# Shaping a nanobody against a TipAS domain

The target was a bacterial protein containing a TipAS antibiotic-recognition domain. Its binding site was mostly helical, with aromatic and aliphatic side chains interspersed with charged ones.

Target sequence: MTLQDSASEYLEQCRQALTVEQTKSLAETKNWSHVDKTRTHIDWDVLYKELTPLIDSSFPASPEVQAIITRHYSIASRFYLPSQKAYIGMALFYRDNPDMKVFHNAYHPKMVDFLSEAIFYYASRNL

Starting nanobody: QGQLVESGGGLVQPGGSLRLSCADAGDIFGILFYAWYRQAPGKERELVARILRDGDTSYADFVKGRFTISRDNAKSTLYLQMNSLKPEDTAMYYCARLDIDPGFEFYWGQGTRVTVSA

Backbone model:
Amino acid sequence: MTLQDSASEYLEQCRQALTVEQTKSLAETKNWSHVDKTRTHIDWDVLYKELTPLIDSSFPASPEVQAIITRHYSIASRFYLPSQKAYIGMALFYRDNPDMKVFHNAYHPKMVDFLSEAIFYYASRNL
Amino acid sequence: QGQLVESGGGLVQPGGSLRLSCADAGDIFGILFYAWYRQAPGKERELVARILRDGDTSYADFVKGRFTISRDNAKSTLYLQMNSLKPEDTAMYYCARLDIDPGFEFYWGQGTRVTVSA
Repeated sequence: MTLQDSASEYLEQCRQALTVEQTKSLAETKNWSHVDKTRTHIDWDVLYKELTPLIDSSFPASPEVQAIITRHYSIASRFYLPSQKAYIGMALFYRDNPDMKVFHNAYHPKMVDFLSEAIFYYASRNL
Repeated sequence: QGQLVESGGGLVQPGGSLRLSCADAGDIFGILFYAWYRQAPGKERELVARILRDGDTSYADFVKGRFTISRDNAKSTLYLQMNSLKPEDTAMYYCARLDIDPGFEFYWGQGTRVTVSA
């Protein structure tokens, strides 16, 4: 099953879960004041540069891609621990937001589509 | 949040040059991504140029080598050097940065107006 094949009601639940969990986390942590955001920016950059060469040569579900997504989830987890639905909601946000597309596709033209499917696969199997 | 303040806009003749500045007065982060966007009246906002943390740049097709984006991390300032300006470049110019949230979020300045006319 892929993100493209998922029922719209389920995907809307994922978007809602993202919103609910982020809102709760911001309130409980004084706007994520516990996170070293400079380090997090650096770690995201490194991760996306490692993913970039795999996009044309691998599939979202491949072991090497999924190892990178495990690290993506770990970085996101510095803020709060996303549920399965919230992490899929993050993938939907990346895919559907034009500014997120501009950002992610700065690394590779297919990044946002590839990454969102890889996140979906990861969350469905591991969370 | 962070606050972005654009400056350097103004009225210029076709063929002229302007240098836009964007001061980032917010928290000091190793910001992944800065960009310049523009919006002419009645049109949608469009990307002009973007720069990654390592200095990698990209430009919209309409730029055709006329503009140069750069960043000075020591001064927390983003620049857009605009040369060979055309009337079609008339717009509000906004700088934007990516802040780290689990959902990622763009922050925008209030903009600086560029008018290119005879």

All structures and binding effects described here were predicted by computation, and none was measured. Residues are numbered sequentially along each chain, not by an antibody scheme. Each round altered the running best and was compared with it.

## CDR2 beside the target's A106

Round 1 made the change R50->G in the binder's CDR2, where arginine had rested against target A106 and hydrogen-bonded to its backbone. The result was a predicted gain, and G50 was carried forward. Glycine made no lasting contact, but binder G30 gained a backbone hydrogen bond to target H41. Removing a long side chain may have let the binder settle more comfortably.

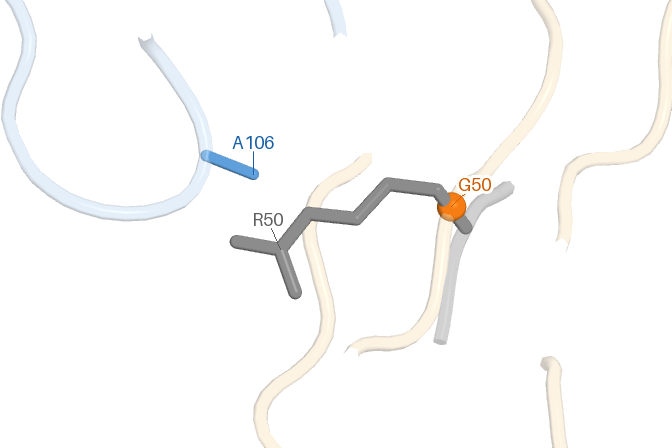
R50->G beside target A106, with the old side chain in gray, the new residue in orange and the target in blue. Only one of the repeated predictions is pictured each time, with dashes for its possible hydrogen bonds; some don't hold up in repeat predictions, and the text doesn't count them.

Round 2 tried S58->N, at a CDR2 serine that only grazed target A106. The predicted effect was positive, so N58 joined the running best. Asparagine touched A106 just as lightly, leaving the gain unexplained by contacts.

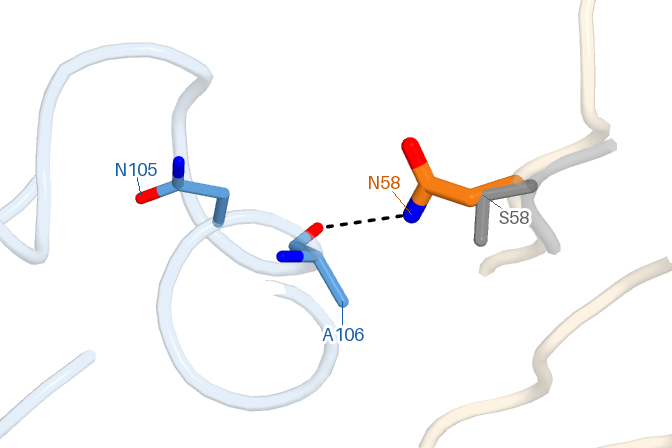
S58->N near target N105 and A106.

## Side chains across the three loops

Round 3 paired F33->E in CDR1 with D99->T in CDR3. Binder F33 had lain against target V102, F103 and A106, while binder D99 had no steady partner. A large predicted loss followed, and the pair was dropped. The variant could not be placed reliably on the target. A carboxylate facing a hydrophobic patch was a plausible cause, though neither change was tested alone.

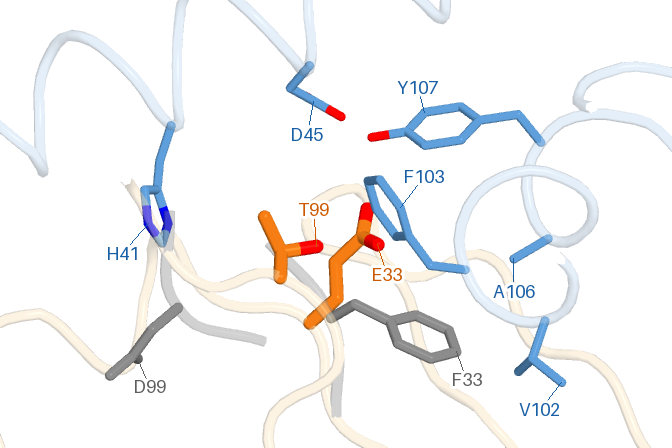
F33->E and D99->T laid onto the earlier pose, with target H41, V102, F103 and A106.

In round 4, G50->R restored arginine where the binder's glycine had no lasting contact. The predicted effect was strongly negative, and G50 stayed. No dependable binding arrangement emerged. Crowding would fit round 1, but the starting design had accommodated arginine, so the size of the loss was unexplained.

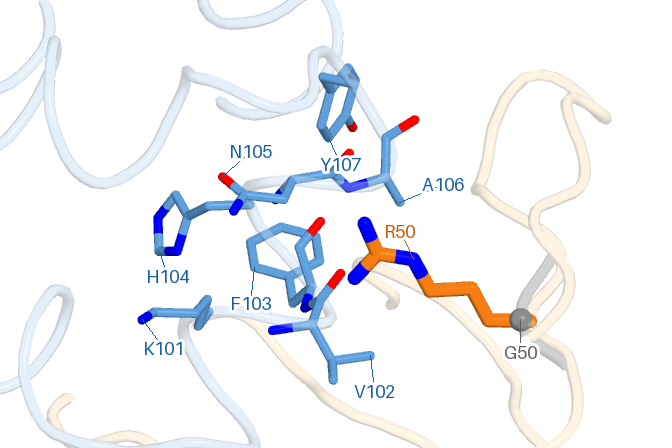
G50->R laid onto the earlier pose, beside target K101 through Y107.

Round 5 combined F33->E with I100->L. Binder F33 had covered target V102, F103 and A106, and I100 in CDR3 had touched target T40, H41 and W44. The pair brought a large predicted loss and was discarded. Its position on the target was uncertain. The glutamate shared with round 3 was the likelier culprit, although leucine could have contributed.

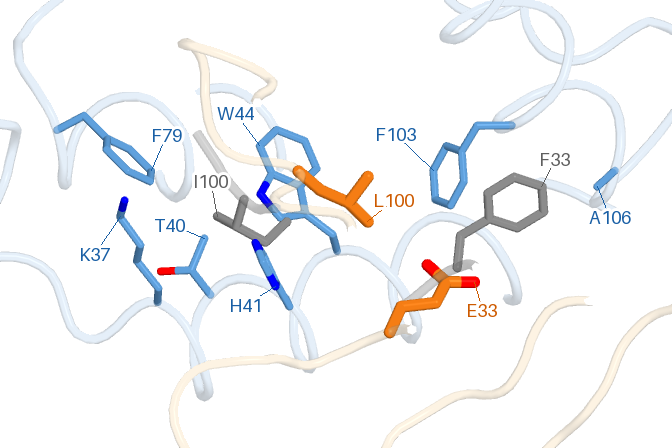
I100->L and F33->E with target T40, H41, W44, F103 and A106.

Round 6 replaced two binder aspartates through D54->I and D101->K. D54 had formed a salt bridge with target K49, and D101 had leaned on target W32 and F79. The predicted loss was large, so both aspartates remained. Modelling found no convincing placement. Removing the salt bridge, reversing the charge at 101, or both could have been responsible.

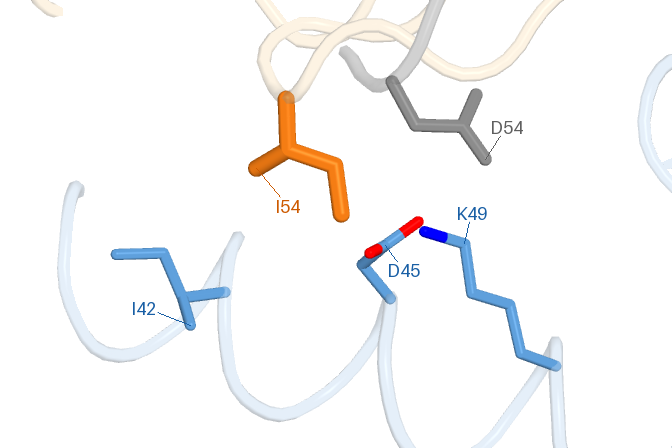
D54->I near target I42, D45 and K49.

## CDR3 and the target's aromatic surface

Round 7 introduced F104->I, where the binder's ring had nestled among target W44, Y94, M100, F103 and H104. The predicted effect was negative, and F104 was retained. Isoleucine only brushed target F93 and M100, suggesting that a shorter, branched side chain could not fill the ring's space.

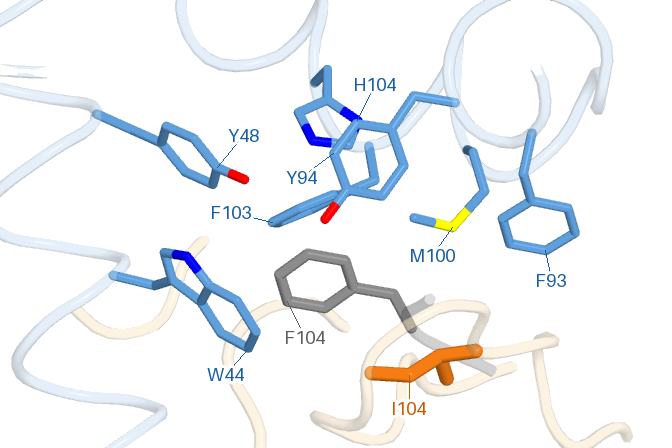
F104->I among target W44, F93, Y94, M100, F103 and H104.

Round 8 altered neighbouring binder residues with P102->F and G103->L. Proline had contacted target W32, F79, Y80 and M90, with a backbone hydrogen bond to Y94. Glycine had skimmed target Q22, F93, Y94 and M100. Together the changes gave a predicted gain, and both entered the running best.

Binder F102 kept proline's packing partners and added target A76, while binder L103 reached target L18, M90 and F93. The Y94 hydrogen bond disappeared, as did one from binder L32 to target H41, and binder F29 now met target I42. Greater hydrophobic burial probably outweighed the lost bonds, but the credit belonged to the pair.

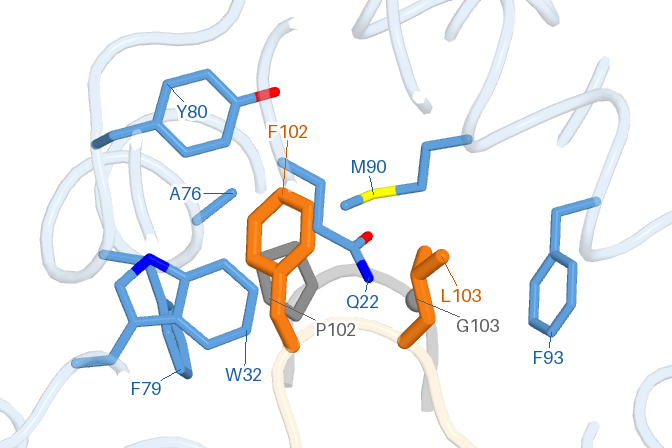
P102->F and G103->L with target W32, A76, F79, Y80, M90 and F93.

## Around the target's F103

Round 9 joined L98->R to F104->I. Binder L98 had touched target F103, and binder F104 had sat among target H41, W44, Y48, M100, F103 and H104. The outcome was a large predicted loss, and neither change was kept. No trustworthy complex emerged. F104->I alone had cost less in an earlier design, so placing a charge beside the target's ring probably added to the damage.

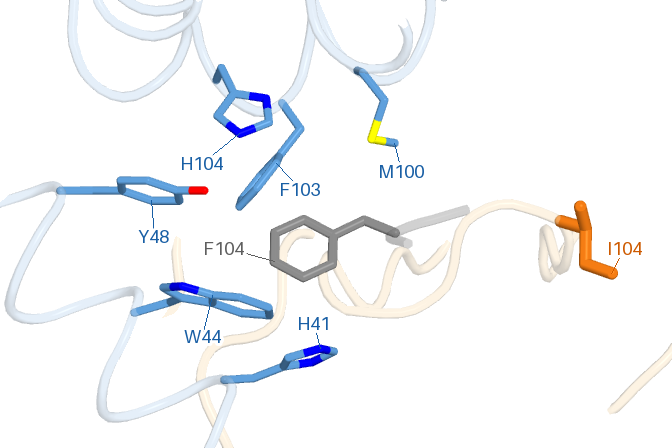
F104->I laid onto the earlier pose, among target W44, Y48, M100 and F103.

Round 10 tested L32->V with G50->R. Binder L32 had pressed against target H41, D45 and F103, whereas G50 had no stable partner. The predicted effect was strongly negative, leaving the running best as it was. The variant had no reliable placement. Arginine had done similar harm alone in round 4, so valine's part could not be judged.

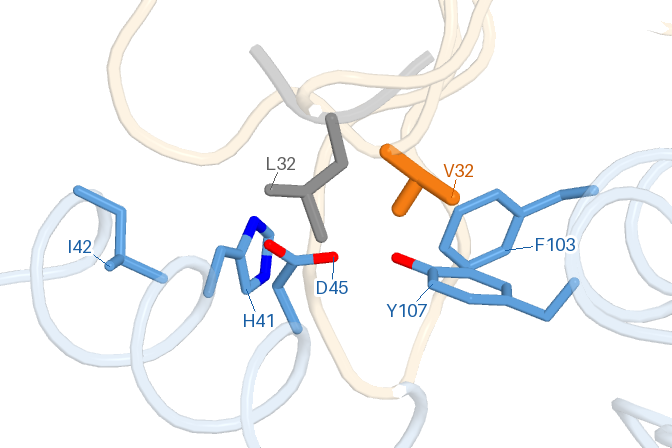
L32->V laid onto the earlier pose, near target H41, D45 and F103.

## The CDR3 tip and the charged part of CDR2

Round 11 made the change F102->I, at a binder ring touching target W32, A76, F79, Y80 and M90. This produced a predicted loss, and F102 stayed. Isoleucine kept those partners, added target W44 and recovered the backbone bond to Y94. Elsewhere, binder Y37 gained a hydrogen bond to target D99, binder L103 traded target M90 for Q22, and binder D101 lost a salt bridge to target K37. The ring may have seated the loop better, though the contacts alone did not settle this.

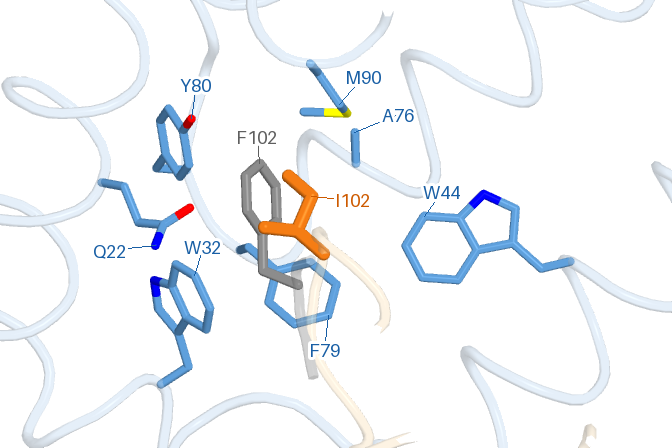
F102->I among target W32, W44, A76, F79, Y80 and M90.

In round 12, R53->D reversed the charge of a CDR2 residue that had lain against target I42. A large predicted loss ruled it out, and the binding geometry was unresolved. Arginine had paired with target D45 in the starting design, so aspartate may have been repelled by that nearby acid.

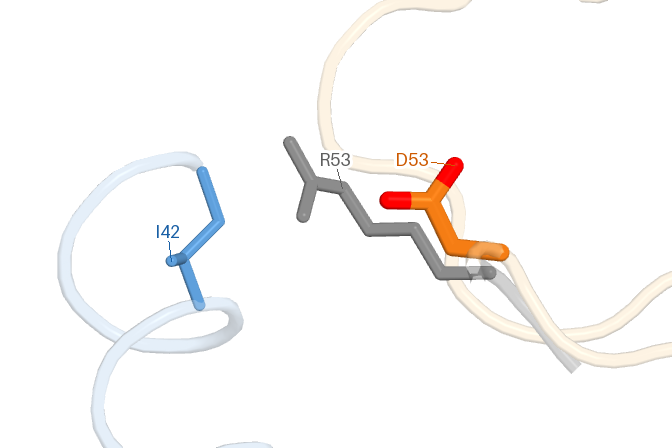
R53->D laid onto the earlier pose, beside target I42.

Round 13 tried I100->P, where the binder's isoleucine had contacted target K37 and H41. The predicted effect was roughly neutral, and the running best kept I100. Proline touched only H41, suggesting that packing against K37 mattered little or that a stiffer loop compensated.

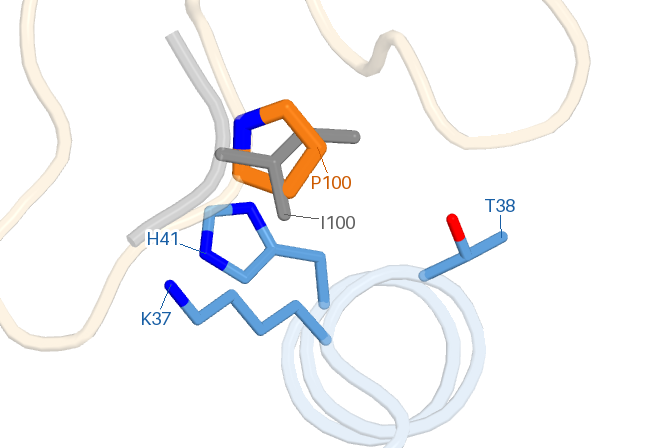
I100->P near target K37, T38 and H41.

## Rings facing the target's D99 to A106

Round 14 added hydroxyls through F33->Y and F106->Y. Binder F33 had contacted target V102, F103 and A106, and binder F106 had contacted target D99, M100 and F103. The pair was set aside after a predicted loss. Y33 kept the same partners, while Y106 gained a hydrogen bond to the backbone of target D99 but lost target F103. The new bond may not have repaid the lost packing or the cost of stripping water from either hydroxyl.

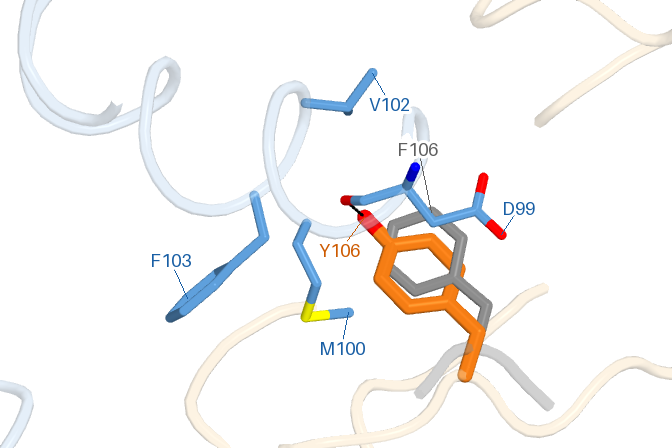
F106->Y beside target D99, M100, V102 and F103.

Round 15 applied F106->I to the same binder ring, which lay on target D99, M100 and F103. The predicted effect was strongly negative, and the change was rejected. Isoleucine held D99 and M100 but missed F103. Binder L103 gained target Q22, but binder F29 and D54 lost their packing against target I42 and K49, and binder D101 lost its salt bridge to target K37. The ring's reach to F103, also absent with tyrosine, may have helped orient the whole binder.

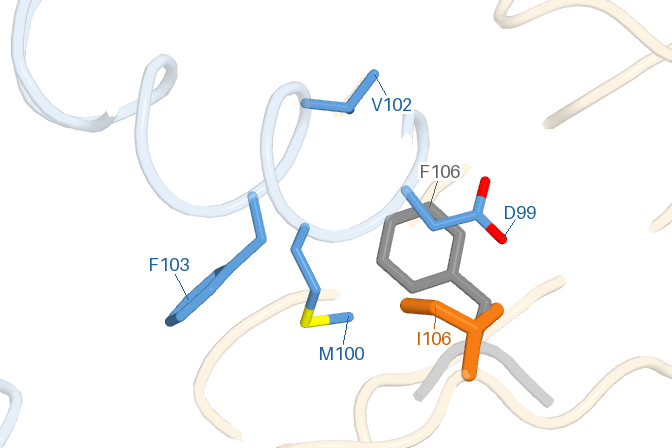
F106->I beside target D99, M100, V102 and F103.

## The whole interface

The overall best design came from round 8 and carried R50->G, S58->N, P102->F and G103->L. It showed a large predicted gain over the start, with a confidently modelled interface.

Final nanobody: QGQLVESGGGLVQPGGSLRLSCADAGDIFGILFYAWYRQAPGKERELVAGILRDGDTNYADFVKGRFTISRDNAKSTLYLQMNSLKPEDTAMYYCARLDIDFLFEFYWGQGTRVTVSA

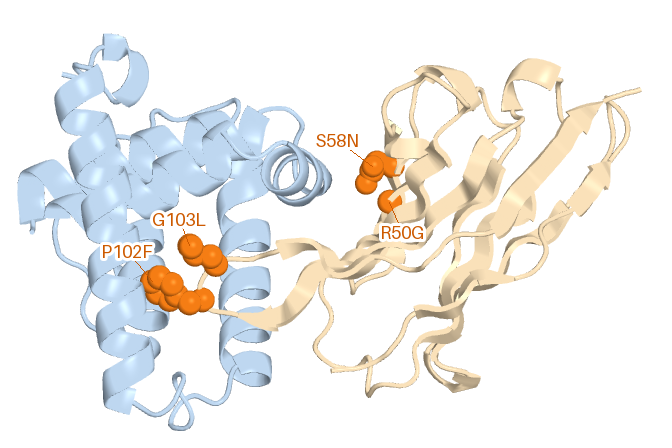
The final complex, with the target in pale blue, the binder in pale orange and side chains that differ from the start as orange spheres.

The predictions favored a bulky, hydrophobic CDR3: F102 against target W32, F79 and Y80, L103 against target L18, M90 and F93, and F104 against target W44, Y48 and M100. Binder L32, F33, L98 and F106 completed a nonpolar cover around target F103. In CDR2 they favored glycine at 50 and asparagine at 58, with R53 and D54 retained near the target's charged residues. Binder position 100 tolerated proline.

They disfavored isoleucine in place of the binder's rings at 102, 104 or 106, arginine at 50 and aspartate at 53. On the weaker evidence of paired changes, they also argued against glutamate at 33, arginine at 98, tyrosines at 33 and 106 together, and combining D54->I with D101->K.